# A nanobody against an (S)-ureidoglycine aminohydrolase cupin domain-containing protein

Bacterial target sequence: MANSQESKIIKPTKITKDDAAGMLFERDDVTETTHPDGHETAEVTSMSSSDGKFHSGMYRSTKTRFEISEPYGVDEFMYFLSGSVTLTSKDGSVMTVHAGEAITMPKEWTGTWETDGFEKIWVVHSSDD

Starting nanobody, numbered sequentially along the chain: QVQLVESGGALVQPGGSLRLSCAASGFTPLLSITRWYRQAPGKEREWVAYIVSRLGTKSYEDSVKGRFTISRDDARNTVYLQMNSLKPEDTAVYYCAKPGIHDPHPESTSWGQGTQVTVSS

Backbone model:
Amino acid sequence: MANSQESKIIKPTKITKDDAAGMLFERDDVTETTHPDGHETAEVTSMSSSDGKFHSGMYRSTKTRFEISEPYGVDEFMYFLSGSVTLTSKDGSVMTVHAGEAITMPKEWTGTWETDGFEKIWVVHSSDD
Amino acid sequence: QVQLVESGGALVQPGGSLRLSCAASGFTPLLSITRWYRQAPGKEREWVAYIVSRLGTKSYEDSVKGRFTISRDDARNTVYLQMNSLKPEDTAVYYCAKPGIHDPHPESTSWGQGTQVTVSS
Repeated sequence: MANSQESKIIKPTKITKDDAAGMLFERDDVTETTHPDGHETAEVTSMSSSDGKFHSGMYRSTKTRFEISEPYGVDEFMYFLSGSVTLTSKDGSVMTVHAGEAITMPKEWTGTWETDGFEKIWVVHSSDD
Repeated sequence: QVQLVESGGALVQPGGSLRLSCAASGFTPLLSITRWYRQAPGKEREWVAYIVSRLGTKSYEDSVKGRFTISRDDARNTVYLQMNSLKPEDTAVYYCAKPGIHDPHPESTSWGQGTQVTVSS
């Protein structure tokens, strides 16, 4: 019984100021990738809900540009901590998102993703099975 | 790096059914997208369906809605495409792919070898 008390106690999960400044990327479970065009990314999940339908974490990327020709695939809230990203939608409309700004990316979106580098806090959720 | 192996392609008659499998091995991120694509002779490759691990988000290209169902078996690290009411225009090589979720860069996408589906009488 004592060995289960930690698993039964529900606590919030914090991204601290130090985590947001980059320390979260020092965790052992960070996924770091060097891509064929030479850009580098790091992804780390801070929290996963018990039913697996809600996740949050941090992500960073160096300079890159690519076309997203299939649906983005997730509804994602993004808060940018550094850098920027420029999104060009199918109708040619352009949006640049800077540090201190947030967007919600719809799962159906297609378009061009372009950045000189950025870091974000992200949240994804779905009720689908 | 993840490795993907498709299986289940076959010759079937119109109206028939097939189940394709995409088995993944190696490293798979906690959140990942698995997409099925198909390429008919002389045509460009097109996406068919996708599912997001853990979240369960799924979607279908319009021409297969109501006929195809994508699903996942977490214990086997395998994604399935159930294809019902097959038509001759479904004839193609079917591929599964795992693009990144936050950076779905085409050059970083892992692909399987493909499996042939032929629908003809």

All structures and binding outcomes described here were computed rather than measured.

## The CDR3 flank and the CDR2 loop

The predicted verdict on T109I was improved binding. Thr109, in the binder's CDR3, had made no consistent contact, and the isoleucine only grazed target Pro36. Elsewhere, binder Arg35 gained a hydrogen bond to the target's Tyr72 backbone, His102 gained one to target Lys120, and Ile101 met target Val124, while binder Leu55 and Asp103 gave up some contacts. The benefit may therefore have been indirect. This variant became the reference.

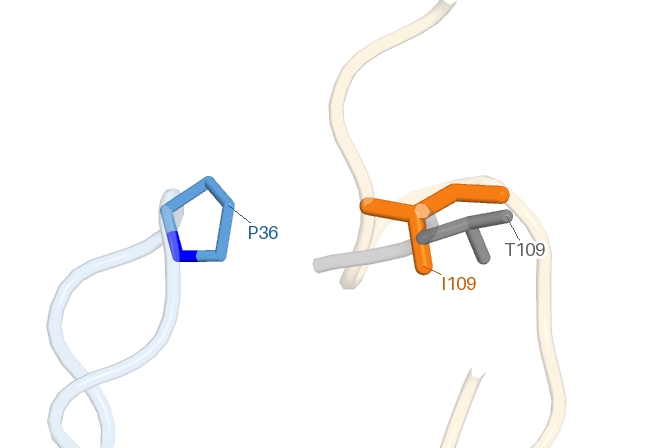
T109I beside target Pro36, with the old side chain in gray, the new one in orange and the target in blue. The close-ups each come from a single predicted structure, whose polar contacts are dashed; some don't hold up in repeat predictions, and the text doesn't count them.

Following R54G and S108D, the target was predicted to be bound less well than by the reference. In CDR3, Asp108 turned serine's light touch on target His35 and Pro36 into packing, with a hydrogen bond to His35. In CDR2, Gly54 lost arginine's glancing contact with target Lys53, and the backbone of binder Leu55 lost its hydrogen bond to that lysine. Neither substitution could be blamed alone, and both were dropped.

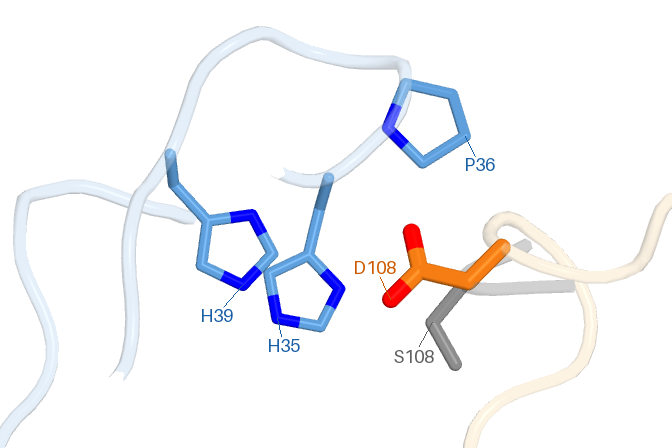
S108D with target His35, Pro36 and His39.

R54Y with T57R probably impaired binding severely, according to the prediction. The variant could not be placed reliably, so its new contacts were unknown. In the reference, CDR2 residue Thr57 lay against target Lys107 and hydrogen-bonded to target Ser126. A long, positive arginine might sit badly beside that lysine, although the tyrosine could also have contributed.

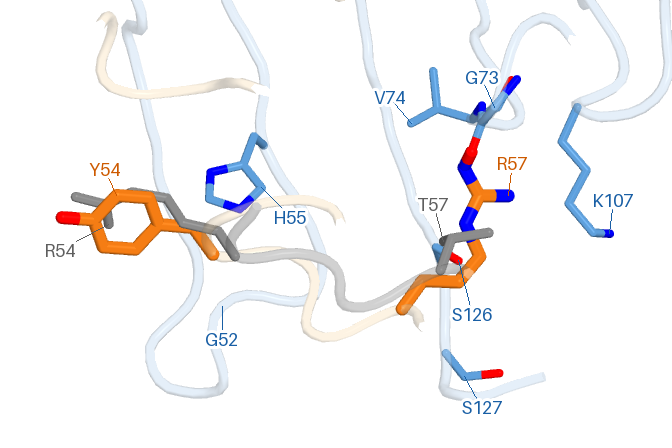
T57R and R54Y with target residues including His55, Lys107 and Ser126.

L55W with T57N, for its part, greatly weakened predicted affinity and left no trustworthy binding mode. Binder Leu55 had nestled among target Lys53, His55, Val124, His125 and Ser126. An indole may be too large for that space, though the simultaneous change at Thr57 prevented a clean assignment.

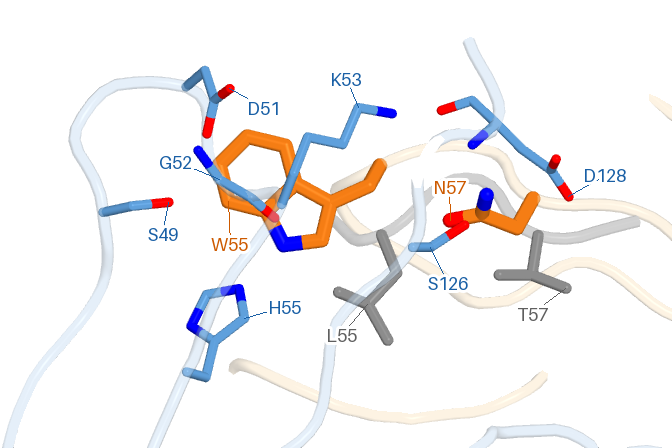
L55W and T57N laid onto the earlier design's pose, near target Lys53, His55 and Ser126.

## The middle of CDR3 and the neighbours of Leu55

When D103W was introduced into the reference, modelled binding was much weaker. Asp103 had rested against target His35 and hydrogen-bonded to target His39. Tryptophan removes the carboxylate and demands far more room in the middle of CDR3. Either could have mattered, but the complex was too uncertain to tell.

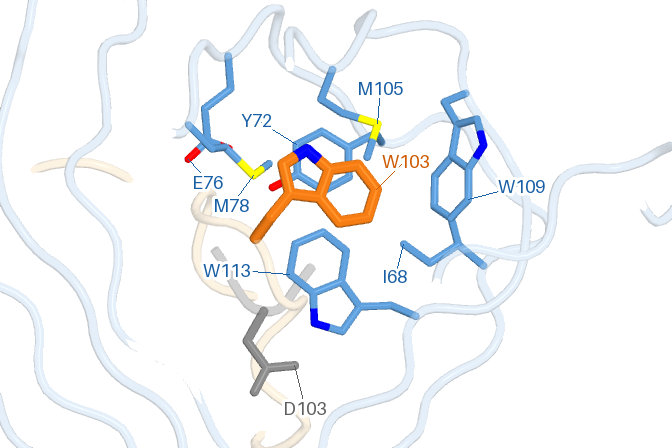
D103W laid onto the earlier design's pose, with target Ile68, Tyr72, Glu76 and Trp113.

The computed verdict on G56Q was sharply reduced binding. Gly56 in CDR2 had only brushed target Asp128, and glutamine added faint contacts with target Lys53, Ser126 and Asp129. Next door, binder Leu55 switched its backbone hydrogen bond from target Lys53 to Ser126 and came away from His125. This suggested that glycine permits a loop shape that seats the leucine.

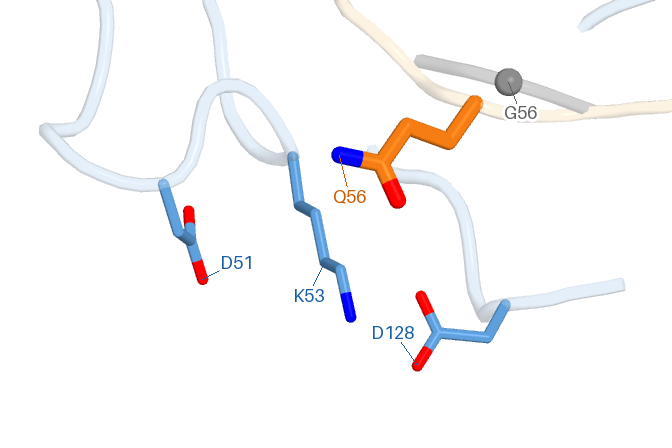
G56Q with target Asp51, Lys53 and Asp128.

Following R54L, the target was expected to be bound worse than by the reference. Leucine settled against target His55, whereas arginine had merely skimmed target Gly52, Lys53 and His55. Nothing else shifted, so the contacts did not explain the decline. The reference still carried T109I alone.

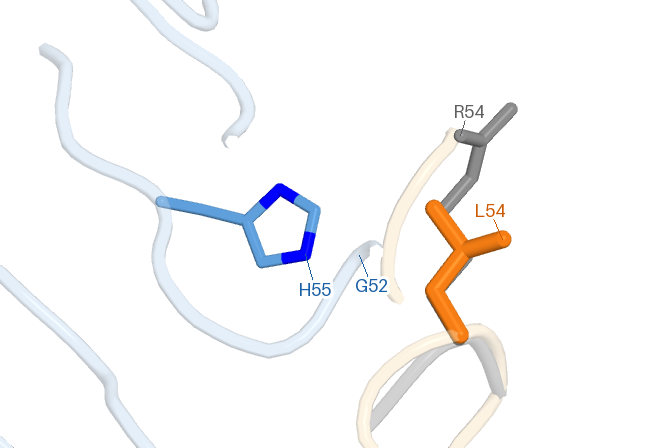
R54L beside target Gly52 and His55.

## CDR1 and CDR2 against the target's strands

P29F probably improved binding, as modelled. Pro29 in CDR1 had no stable partner, while phenylalanine reached Thr31 on a target strand without altering other contacts. Threonine offers a methyl group for a ring to lie against, and this extra packing plausibly accounted for the gain. P29F joined T109I in the reference.

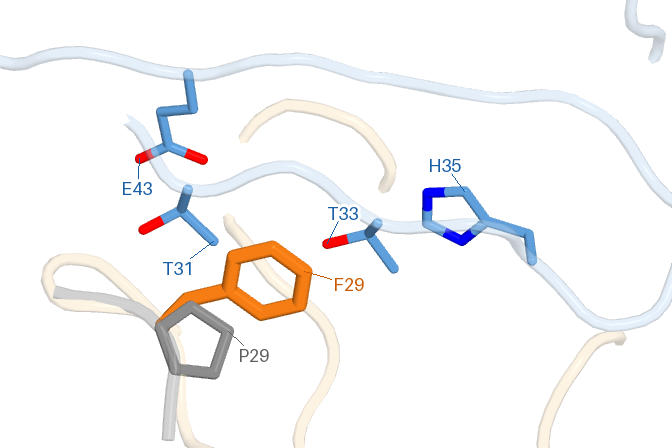
P29F with target Thr31, Thr33, His35 and Glu43.

As for L55D, it greatly weakened predicted affinity, and no dependable complex emerged. Leucine had covered the target strand from Val124 to Ser126, along with Lys53 and His55. Aspartate offers little nonpolar surface and is costly to strip of water, so it was probably a poor match for this patch.

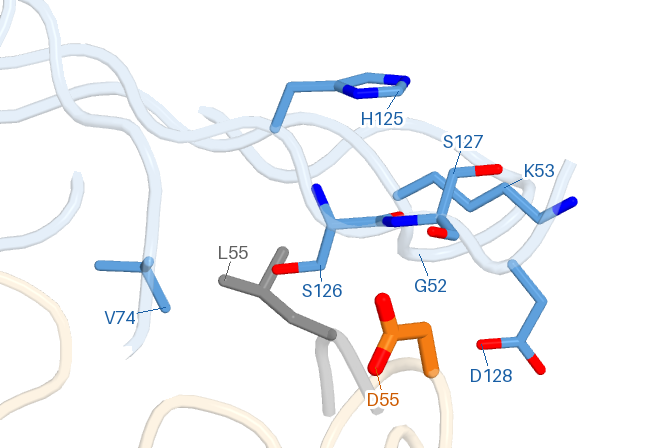
L55D with target Lys53, Val74, His125, Ser126 and Asp128.

When T57N and S108F were introduced into the reference, predicted binding was essentially unchanged. Asn57 kept the hydrogen bond to target Ser126 and traded packing against Lys107 for a hydrogen bond to the target's Gly73 backbone. In CDR3, where serine had just reached target Pro36, Phe108 spread over Pro36, Asp37, His39 and Phe66, but binder Pro104 lost its hold on Phe66. Gains and losses may have cancelled, and the pair was not kept. Tolerance of Asn57 here pointed toward tryptophan as the trouble in the L55W variant.

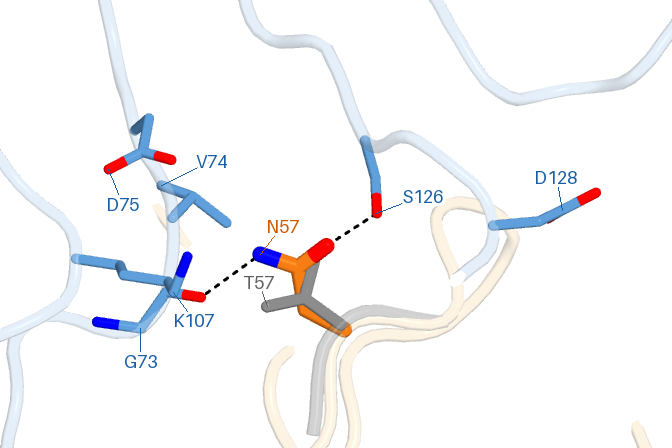
T57N with target Gly73, Lys107 and Ser126.

## CDR3 around His102

The verdict on H102V was a large predicted loss of binding. His102 had fitted among target Glu43, Tyr59, Lys120 and Trp122, hydrogen-bonding to Glu76 and Lys120. An imidazole suits such a mixture of aromatic and charged neighbours because it is both flat and polar. Valine is neither, which may be why the variant found no convincing placement.

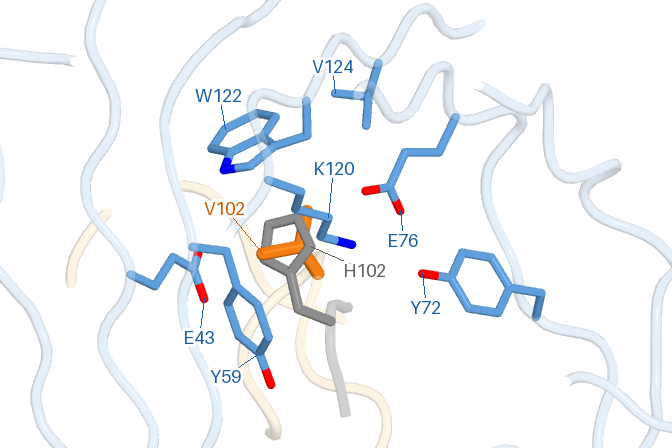
H102V among target Glu43, Tyr59, Glu76, Lys120 and Trp122.

Following D103L and E107R, the target was predicted to be bound far worse, with no reliable geometry. Binder Glu107 had lacked a persistent contact, whereas Asp103 had engaged target His35 and His39. Losing the aspartate's hydrogen bond would fit the D103W result as well, but the charge reversal at position 107 could not be excluded.

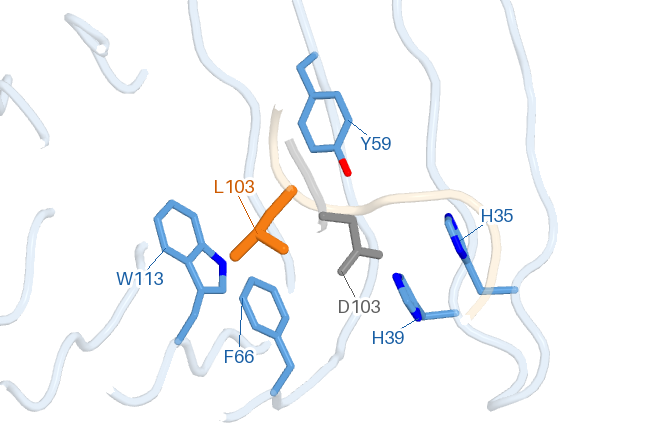
D103L laid onto the earlier design's pose, with target His35, His39, Tyr59 and Phe66.

## CDR1 positions 29 and 35

F29S probably impaired binding, by the computed comparison. Serine made only marginal contact with target Thr31 and Glu43, where the ring had lain against Thr31, and binder Phe27 also slipped off that threonine. This supported the idea that position 29 needs enough bulk to reach the strand. Phe29 stayed.

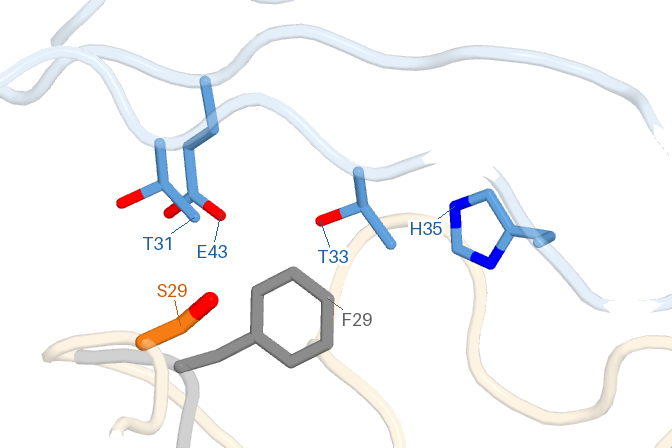
F29S with target Thr31, Thr33, His35 and Glu43.

R35N, in turn, weakened expected affinity drastically and left the binder's placement unresolved. Arg35 had lain against target Glu70, formed a salt bridge with it, and hydrogen-bonded to the backbone of target Pro71 and Tyr72. Asparagine is neutral and much shorter, so it presumably could not reach across to this loop.

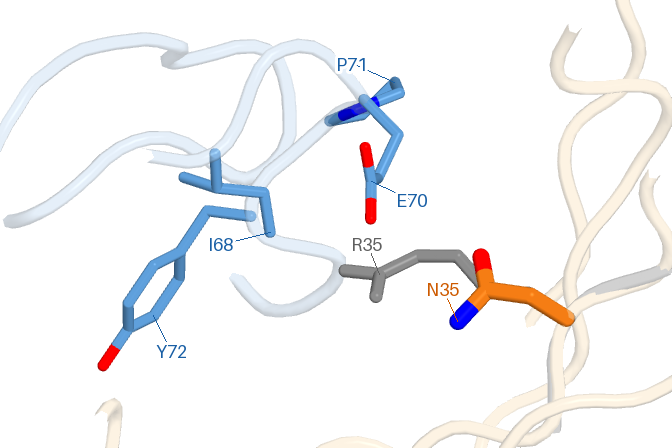
R35N laid onto the earlier design's pose, near target Ile68, Glu70, Pro71 and Tyr72.

## Loop contacts around the site

When H105N was introduced into the reference, computed binding stayed about the same. Histidine and asparagine both leaned on target Phe66, so this CDR3 contact apparently did not require a ring. The reference retained His105.

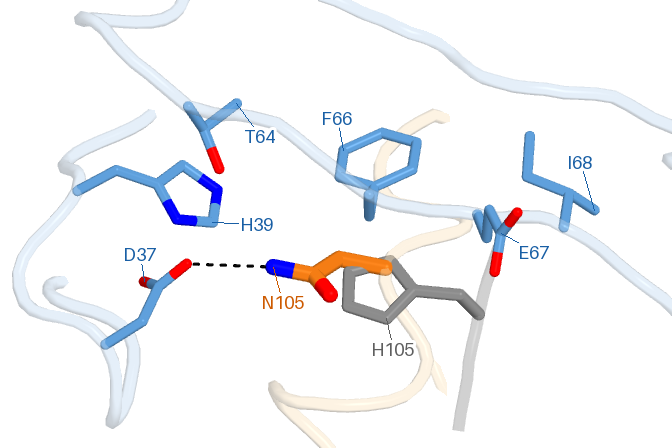
H105N with target Asp37, His39 and Phe66.

For G56E, the predicted verdict was greatly reduced binding. Glycine had lightly touched target Lys53, Asp128 and Asp129, and glutamate pressed against Lys53. Binder Arg54 exchanged packing on target His55 for a backbone hydrogen bond, binder Tyr50 left target Pro71, and Leu55 again lost its backbone bond to Lys53. Since neutral glutamine had also fared badly, the added side chain seemed a likelier cause than charge alone.

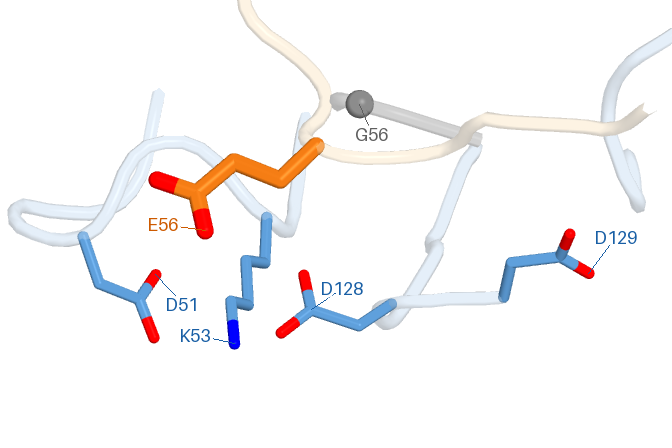
G56E with target Asp51, Lys53, Asp128 and Asp129.

Following L55K, the target was expected to be bound far less well, and the complex could not be modelled with confidence. Lysine would bring a positive charge to the spot where leucine had met target Lys53 and Val124. Together with the aspartate and tryptophan variants, this suggested a site suited to a medium-sized nonpolar side chain.

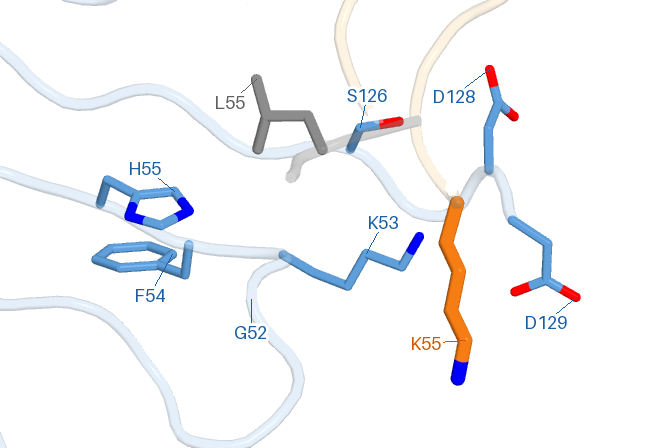
L55K laid onto the earlier design's pose, near target Lys53, His55, Ser126 and Asp128.

F29Y with P99H probably improved binding, as predicted against the reference. Tyr29 preserved the ring's contact with target Thr31 and added a hydrogen bond to target Thr33, a natural use for its hydroxyl. Position 99 in CDR3 had no lasting contact as either proline or histidine. Binder Ile33 and Tyr50 gained contacts with target Gly73, and His102 gained a hydrogen bond to target Glu43. Meanwhile, binder Arg35 lost its salt bridge, and Phe27 and Arg54 lost packing against target Thr31 and His55, respectively.

The tyrosine offered the more direct explanation, but removing a proline could have reshaped CDR3, so the credit belonged to the pair. Both substitutions were carried forward.

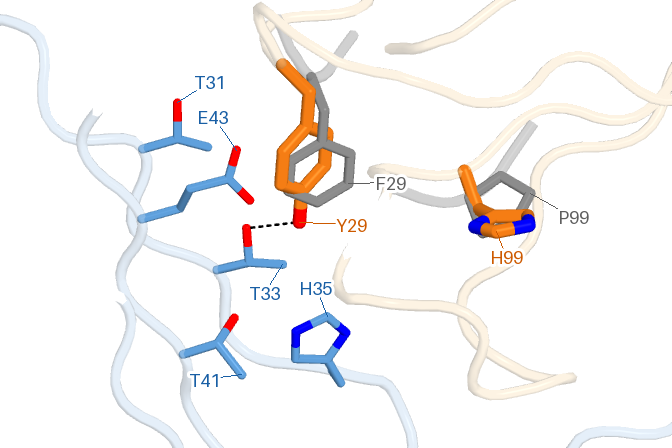
F29Y and P99H with target Thr31, Thr33, His35, Thr41 and Glu43.

## What the target wants from a binder

The best design carried P29Y, P99H and T109I. It was predicted to bind far better than the starting nanobody, with a confidently modelled interface.

Its sequence: QVQLVESGGALVQPGGSLRLSCAASGFTYLLSITRWYRQAPGKEREWVAYIVSRLGTKSYEDSVKGRFTISRDDARNTVYLQMNSLKPEDTAVYYCAKHGIHDPHPESISWGQGTQVTVSS

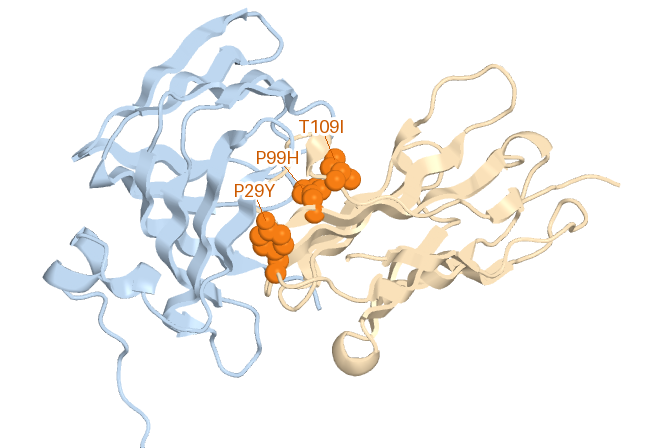
The whole final complex, with the target in pale blue, the binder in pale orange and side chains that differ from the start as orange spheres.

In CDR3, the predictions favor a flat, hydrogen-bonding histidine at binder position 102, among target Glu43, Tyr59, Glu76, Lys120 and Trp122. They also favor keeping the small, polar Asp103 near target His35 and Tyr59, even though it ended close to the like charge of Glu43. In CDR2, they favor a medium-sized hydrophobic residue, Leu55, against the target's Val124 to Ser126 strand, flanked by Arg54 and Gly56.

In CDR1, they favor an aromatic ring at position 29 over target Thr31, with tyrosine also able to reach Thr33, and a long hydrogen-bond donor, Arg35, at the target's Glu70 and Pro71. Binder framework residues Tyr37 and Trp47 supported that same loop but were never varied.

The modelled interface tolerated asparagine at binder position 105, and Asn57 together with Phe108, without benefiting. The predictions argue against charge or great bulk at 55, long side chains at 56, shortening Arg35, and hydrophobic replacements for His102 or Asp103. New local contacts did not guarantee better predicted binding, particularly when Leu55 was disturbed along the way.